# A nanobody against a bacterial phosphoesterase

A proline sits in a surface loop of this bacterial phosphoesterase, between a helix and a strand. Its ring offers a nonpolar surface, which the starting nanobody covers with residues from its CDR2 loop.

Target sequence: MVTIQKKNKYRVGILSDTHGLLRNCIYKAFAKVDLIIHAGDVGGTAVLRELEKLAPVVAVKGNTDGNWAADAIPAFEMVSVGEIMIYVLHDLMQLDLDAGSAGVDVVVSGHTHQPCIEEKNGVLFLNPGSVGPRRFDYPISAALLEINDGRLSPKILTF

Starting nanobody: QVQLVESGGGSVQAGGSLRLSCAASGNFNDKYIFGWFRQGPGKEREGVASIYPGFDLIYYTDSVKGRFTISQDNAKNTIYLQMNSLKPEDTAMYFCAGHMGPFTGGRNPSWYIYWGRGTQVTVSS

This is the structural model for those sequences.
Amino acid sequence: MVTIQKKNKYRVGILSDTHGLLRNCIYKAFAKVDLIIHAGDVGGTAVLRELEKLAPVVAVKGNTDGNWAADAIPAFEMVSVGEIMIYVLHDLMQLDLDAGSAGVDVVVSGHTHQPCIEEKNGVLFLNPGSVGPRRFDYPISAALLEINDGRLSPKILTF
Amino acid sequence: QVQLVESGGGSVQAGGSLRLSCAASGNFNDKYIFGWFRQGPGKEREGVASIYPGFDLIYYTDSVKGRFTISQDNAKNTIYLQMNSLKPEDTAMYFCAGHMGPFTGGRNPSWYIYWGRGTQVTVSS
Repeated sequence: MVTIQKKNKYRVGILSDTHGLLRNCIYKAFAKVDLIIHAGDVGGTAVLRELEKLAPVVAVKGNTDGNWAADAIPAFEMVSVGEIMIYVLHDLMQLDLDAGSAGVDVVVSGHTHQPCIEEKNGVLFLNPGSVGPRRFDYPISAALLEINDGRLSPKILTF
Repeated sequence: QVQLVESGGGSVQAGGSLRLSCAASGNFNDKYIFGWFRQGPGKEREGVASIYPGFDLIYYTDSVKGRFTISQDNAKNTIYLQMNSLKPEDTAMYFCAGHMGPFTGGRNPSWYIYWGRGTQVTVSS
């Protein structure tokens, strides 16, 4: 479990499916975040090192992250941001727990390359889409999650 | 260069406590991630706890959460591991380590560049 808890206001940058490409728009979009979450299909350590220049990075591996990611990054991660519990995985279809019963406030996923914000049974489901190479007619997107005294304000960023 | 020297290991009965210290010296800054690792007999080296002091980020492996606490002193040259409610399975050589990289790599030993020589912790039943 990863924890950050010394503030009452946080900006969390959320991206996924970079596939080895980190677009220049992310440097401006995430310039003032406290934490970056990468929901998988990273495409190599270079992406993580570039993101780390902006803020600390918590990443999970995706289905296309090969041997470089083996023991280097986990398949799942639990992140506590203040009092908010965030569960991170790449493919939402692999979720093997009841998020609400587990005390999870936010589920972050990727894989589909389609941005989505949905609340279900008190749990926020957030997919930032992809900022990697364009695939199909999907938008190039990421997300910001603002946490203010436990209040969640998610936003999809489109580029 | 960064040099790391562990101390505070020893023998204790189950349920007891120990405090490990890691004295860090050399050229390091707030972007350094420090971790405690352990290696039990016949086992792989595993991450126990990590701290990213410049960003107040902390990681614990599940088996030690609630029992172990990682911290840094005010002078930022000592990393502590307070170990409470010790169990026989906590018996291992404990290593302090450091690197400058992604925090997600803060638990995997392959990310770490600087290593101490280790301090032995033995927990008897």

Numbering runs sequentially along each chain, not by an antibody scheme. The proline is the target's Pro56. CDR2 also follows the target's N-terminal strand, while CDR3 reaches the helix bearing Leu48 and Glu52, the strand at Val57, and the loop around Ala72. All structures and binding effects here are computed, and none is measured.

Each candidate carries substitutions in the binder and is compared with the running best, initially the starting nanobody.

## Candidate 1: Y52R+T104Y

The binder's Tyr52 hydrogen-bonds to target Glu52 and rests against Pro56. Its Thr104 bonds to the backbone of target Val57 and Ala59 and touches Val58, Ala59 and Ile73. Together, the substitutions greatly weaken predicted binding. No reliable pose emerges, and this candidate cannot separate their effects.

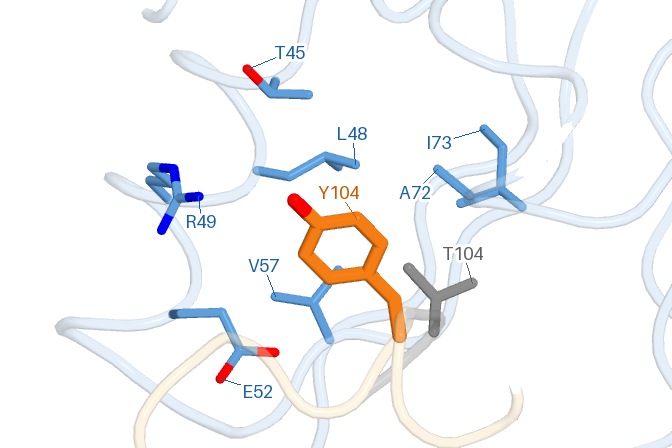
T104Y near target Leu48, Glu52, Val57 and Ile73, with the old side chain gray, the new one orange and target residues blue. These views use one predicted model apiece and draw its polar contacts as dashes; the text counts only contacts that most of the models share.

## Candidate 2: Y52I+G101F

Binder Tyr52 is replaced along with Gly101, which only grazes target Arg49 and Glu52. With this pair, predicted binding gets much worse. The complex is too uncertain to interpret. Losing the tyrosine hydroxyl or crowding the helix with phenylalanine could each be responsible.

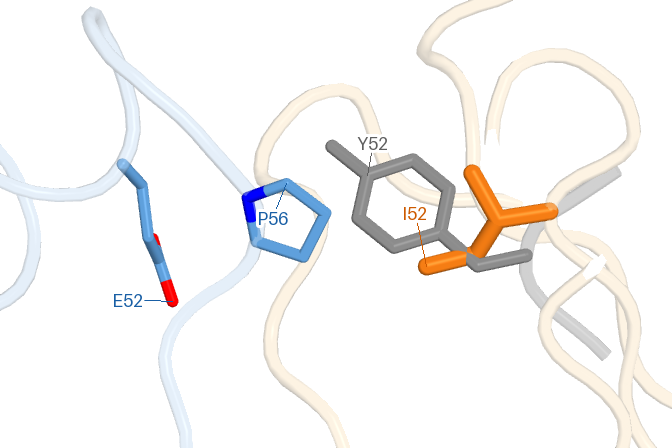
Y52I beside target Glu52 and Pro56.

## Candidate 3: P102D

The binder's Pro102, in CDR3, lies against target Leu48. Computationally, the aspartate version binds far less well than the running best. It has no dependable pose. A negative charge probably suits neither the leucine nor nearby Glu52, and the loop also loses proline's rigidity.

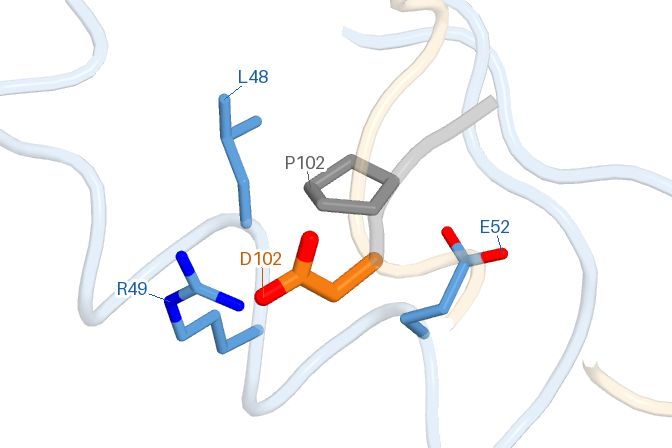
P102D, laid onto the earlier design's pose, near target Leu48, Arg49 and Glu52.

## Candidate 4: F55L

Binder Phe55 touches target Pro56. The modeled complex suggests that F55L loosens binding. Leucine still reaches the proline, and the binder gains contacts with target Val2 and Val57, but its Tyr52 loses the hydrogen bond to Glu52. That loss may outweigh the gains.

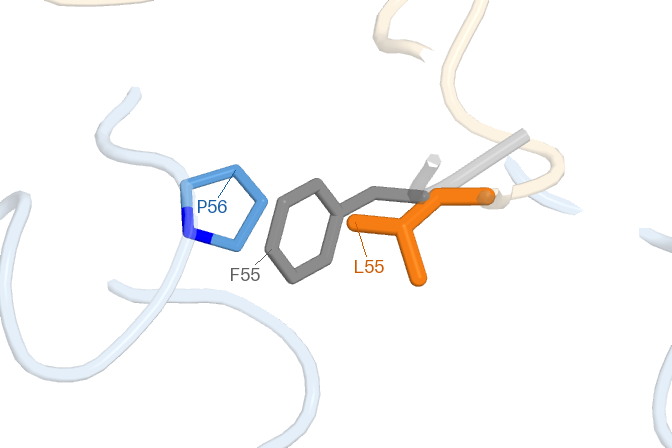
F55L beside target Pro56.

## Candidate 5: F55H

Here binder Phe55, against target Pro56, becomes a smaller, more polar ring. For predicted binding, F55H is harmful. Histidine keeps the proline contact and nothing else shifts, so the contacts do not explain the decline.

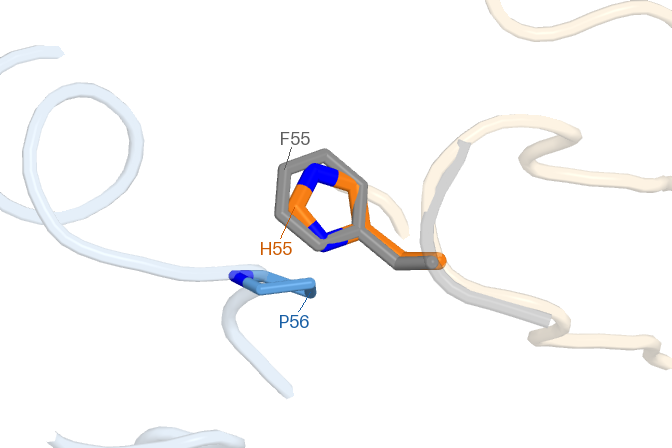
F55H beside target Pro56.

## Candidate 6: F103L

The binder's Phe103 reaches from CDR3 to target Val2. With leucine there, predicted affinity worsens sharply. No trustworthy pose is found. Leucine is hydrophobic too, so this position may need the size and flat shape of a phenyl ring.

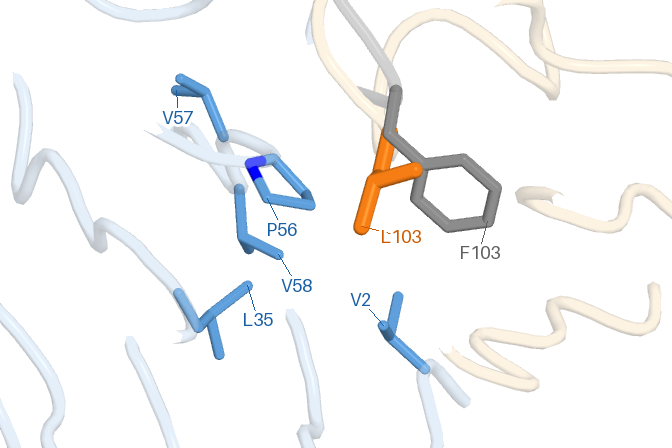
F103L among target Val2, Leu35, Pro56, Val57 and Val58.

## Candidate 7: F55W+Y59R

Binder Phe55 contacts target Pro56, and binder Tyr59 covers target Met1 and Val2. These substitutions greatly weaken predicted binding. The binder's placement becomes uncertain. Either the bulkier ring or a charge beside nonpolar residues might be the cause.

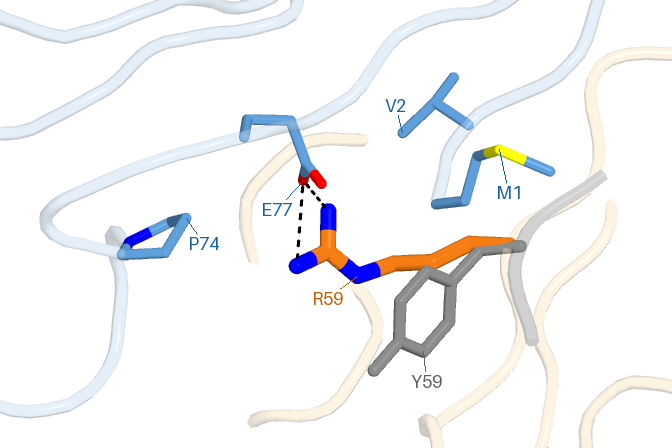
Y59R near target Met1, Val2, Pro74 and Glu77.

## Candidate 8: Y52R

This substitution, now alone, removes the binder tyrosine that spans target Glu52 and Pro56. When it comes to Y52R, predicted binding gets much worse. Again there is no reliable pose. Arginine could in principle pair with glutamate, but charge apparently cannot replace the tyrosine's fit.

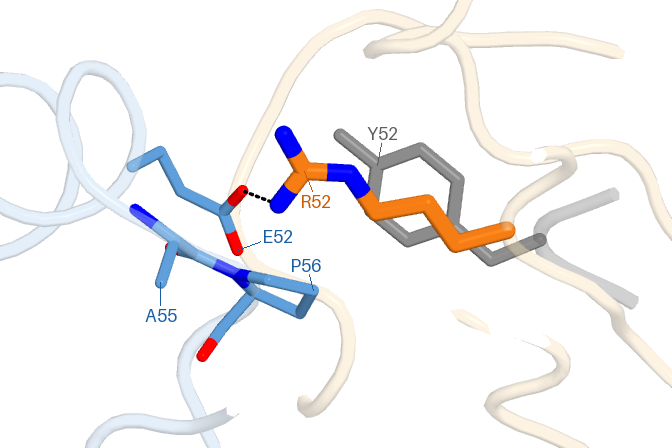
Y52R near target Glu52, Ala55 and Pro56.

## Candidate 9: Y52T

Threonine retains a hydroxyl, the group with which binder Tyr52 can bond to target Glu52. Computationally, this candidate compares very unfavorably with the running best. Its pose is unresolved. Taken with arginine and isoleucine, the result suggests a need for both a ring against Pro56 and a hydroxyl with enough reach.

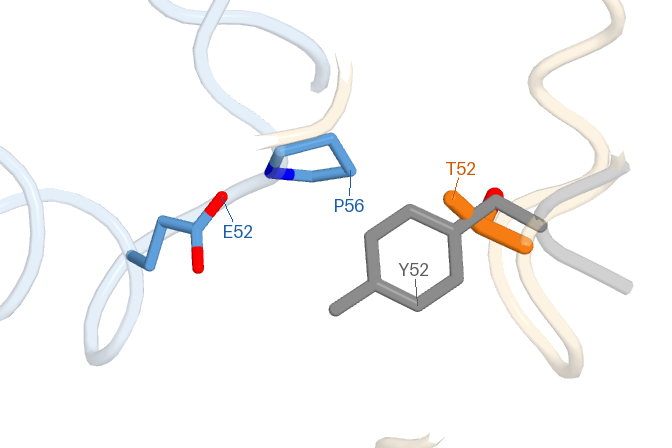
Y52T beside target Glu52 and Pro56.

## Candidate 10: I58F

Binder Ile58 forms a backbone-to-backbone hydrogen bond with target Thr3. The model suggests that I58F tightens binding, and this candidate becomes the running best. The bond persists, and neighboring binder Leu57 now touches target Val2. Phenylalanine adds no contact of its own, so it may act by settling CDR2 against the target strand.

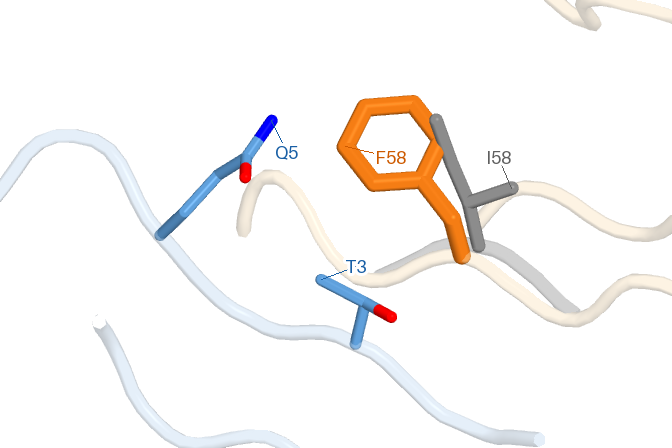
I58F near target Thr3 and Gln5.

## Candidate 11: F55H+L57I

Binder Phe55 touches target Pro56, while binder Leu57 spreads over target Val2, Ile4, Leu35 and Pro56. For predicted binding, the pair is beneficial, and both substitutions join I58F in the running best.

Histidine stays on the proline, and isoleucine keeps only Ile4 and Pro56, so the contacts do not explain the gain. F55H alone was unfavorable in the starting design, which suggests that its effect depends on its neighbors. L57I is not tested alone, so neither can take the credit.

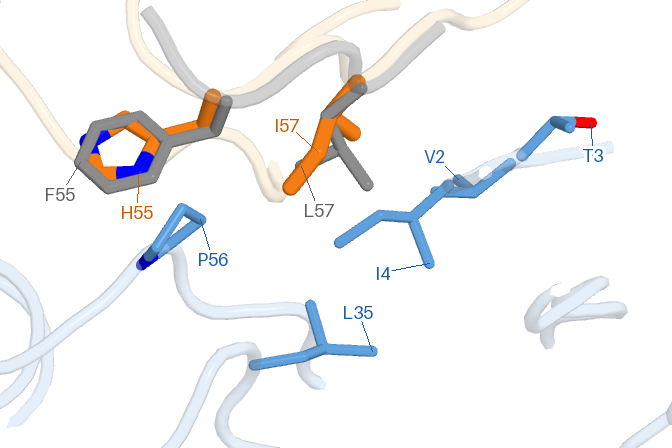
L57I and F55H near target Val2, Thr3, Ile4, Leu35 and Pro56.

## Candidate 12: F103W

Binder Phe103 now touches target Val2 and makes a backbone hydrogen bond to Glu52. With tryptophan, predicted affinity falls steeply. Both interactions survive, while binder Thr104 loses its hold on target Val58 and Ala59. The larger ring may fit poorly and disturb CDR3.

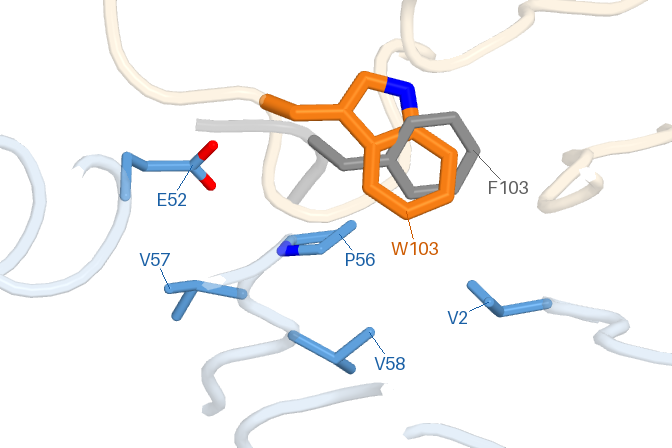
F103W among target Val2, Glu52, Pro56, Val57 and Val58.

## Candidate 13: F103W+N108L

The replacement of binder Phe103, beside target Val2 and Glu52, is joined by one at Asn108, which touches target Asp71 and bonds to its backbone. The combination greatly weakens predicted binding.

Leucine gives up that bond but touches target Asp71, Ala72 and Ile73. Binder Arg107 and Ser110 gain bonds to the target backbone, while Thr104 again leaves Val58 and Ala59. The added contacts evidently fail to offset the tryptophan.

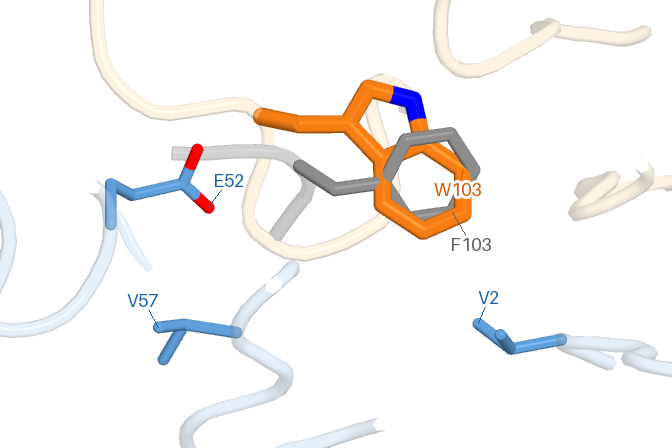
F103W near target Val2, Glu52 and Val57.

## Candidate 14: F58T

Binder Phe58 holds the backbone pairing with target Thr3. With F58T, predicted binding gets much worse. The pairing remains and binder Phe103 gains a backbone bond to target Val57, but Thr104 loses target Val58 and Ala59. Since phenylalanine outperforms both isoleucine and threonine, a large nonpolar side chain may support CDR2 best.

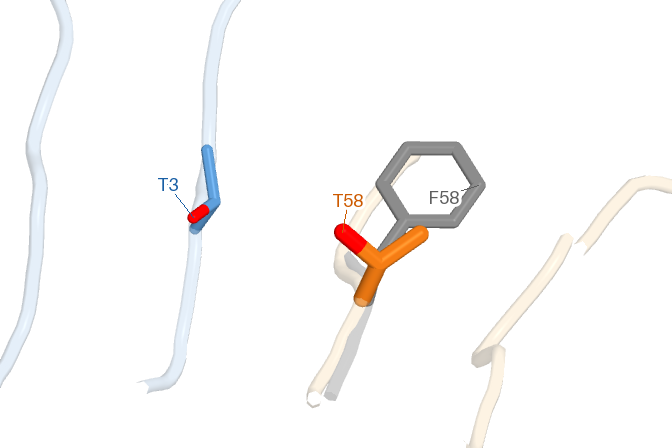
F58T beside target Thr3.

## Candidate 15: G54A

Binder Gly54, in CDR2, has no lasting contact with the target. Computationally, the alanine version compares favorably with the running best and replaces it.

Alanine makes no steady contact either, but it may stiffen the loop. Elsewhere, binder Phe103 reaches target Val58, Asn108 reaches Ala72, and Ser110 bonds to the Asp71 backbone. Binder Thr104 loses Val58 and Ala59 here too, so that loss alone cannot explain the earlier declines.

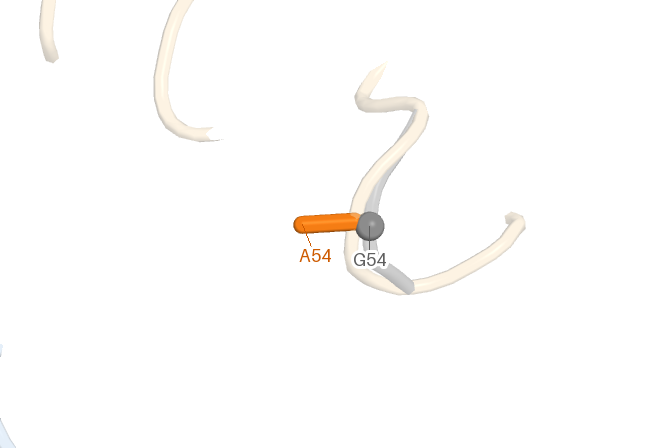
G54A, with no target residue close enough to be drawn.

## Candidate 16: F58T+T104Y

Binder Phe58 pairs with the backbone of target Thr3, and binder Thr104 pairs with that of Val57 while touching Ile73. The model suggests that these substitutions loosen binding considerably.

Both backbone bonds remain, and tyrosine adds contacts with target Leu48 and Glu52. However, binder Pro102 loses Leu48 and Arg49, and Asn108 loses contact with Asp71. F58T was already costly alone, so the tyrosine's share is unclear from this pair.

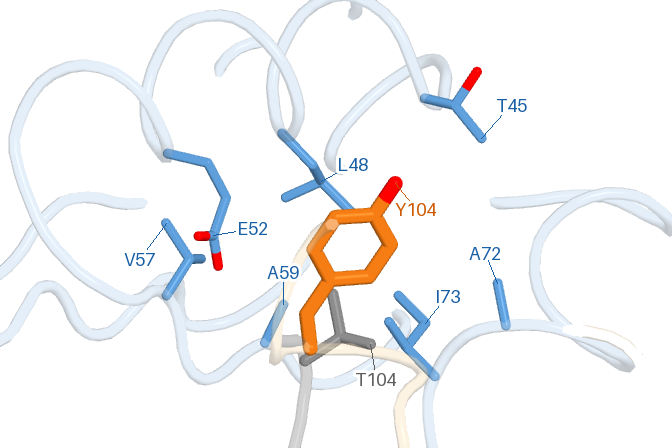
T104Y among target Thr45, Leu48, Glu52, Val57 and Ile73.

## Candidate 17: T104Y

Now only binder Thr104 changes, beside target Val57 and Ile73. For predicted binding, T104Y is very harmful. Tyrosine keeps the Val57 bond, touches Leu48 and Glu52, and bonds to the Arg49 backbone, but it leaves Ile73. Binder Pro102 loses Leu48, and Asn108 loses its packing against Asp71 and Ala72. The ring seems to win its contacts by displacing the rest of CDR3.

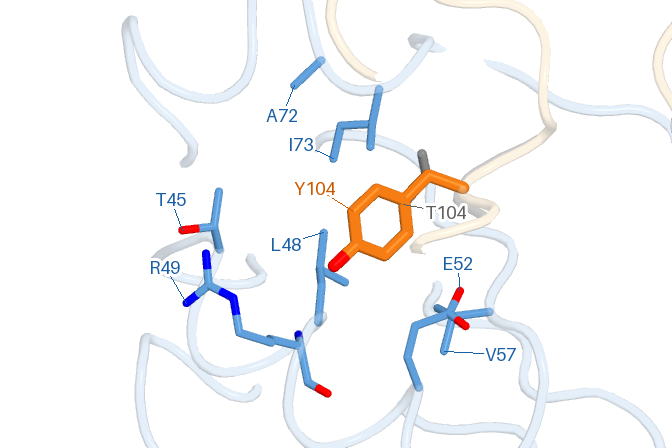
T104Y among target Leu48, Arg49, Glu52, Val57, Ala72 and Ile73.

## Candidate 18: F103W

In the running best, binder Phe103 touches target Val2 and Val58 and keeps its backbone bond to Glu52. With tryptophan, predicted affinity worsens, though less steeply than before. The Val2 and Glu52 interactions remain, but Val58 is lost, as is the contact of binder Asn108 with target Asp71. With leucine also unfavorable, phenylalanine appears to be the best-fitting size tried.

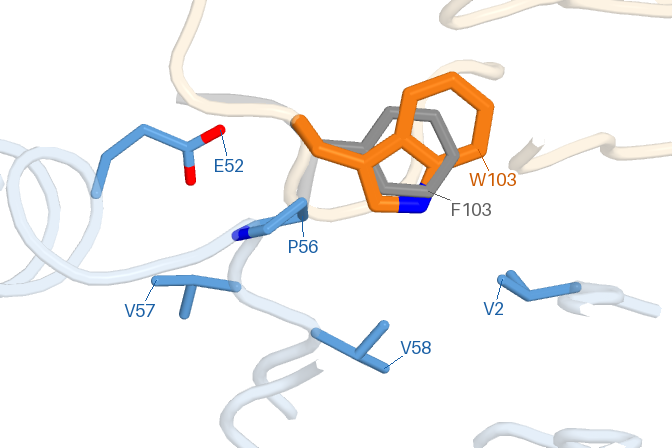
F103W near target Val2, Glu52, Pro56, Val57 and Val58.

## The best design

Candidate 15 is the overall best, carrying G54A+F55H+L57I+I58F. It is predicted to bind far better than the starting nanobody, with a confidently modeled interface.

Final sequence: QVQLVESGGGSVQAGGSLRLSCAASGNFNDKYIFGWFRQGPGKEREGVASIYPAHDIFYYTDSVKGRFTISQDNAKNTIYLQMNSLKPEDTAMYFCAGHMGPFTGGRNPSWYIYWGRGTQVTVSS

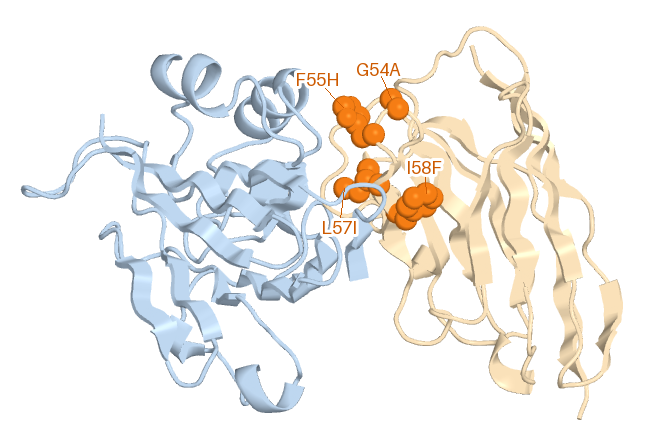
The whole final complex, with the target pale blue, the binder pale orange and the side chains that differ from the start as orange spheres.

## What this target wants from a binder

The predictions favor tyrosine at binder position 52, where it spans target Glu52 and Pro56. In CDR3 they favor a rigid, nonpolar Pro102 against the helix, Phe103 against target Val2 and Val58, and a compact Thr104 paired with the Val57 backbone.

The favored changes all lie in CDR2: alanine at 54, an aromatic ring at 58, and histidine at 55 together with isoleucine at 57, both against target Pro56. Backbone bonds from binder Phe58 and Tyr60 hold the target's N-terminal strand. Salt bridges from binder Asp56 to target Lys6 and binder Arg107 to target Glu77 persist, as do the contacts of binder Trp111 with target Thr45 and Ala72, though no candidate tests these residues.

The predictions argue against replacing binder Tyr52, placing a negative charge at 102, resizing Phe103, putting a bulky ring at 104, or using a small polar residue at 58. On this surface they favor side chains that preserve the fit of both loops over those that simply touch more of the target.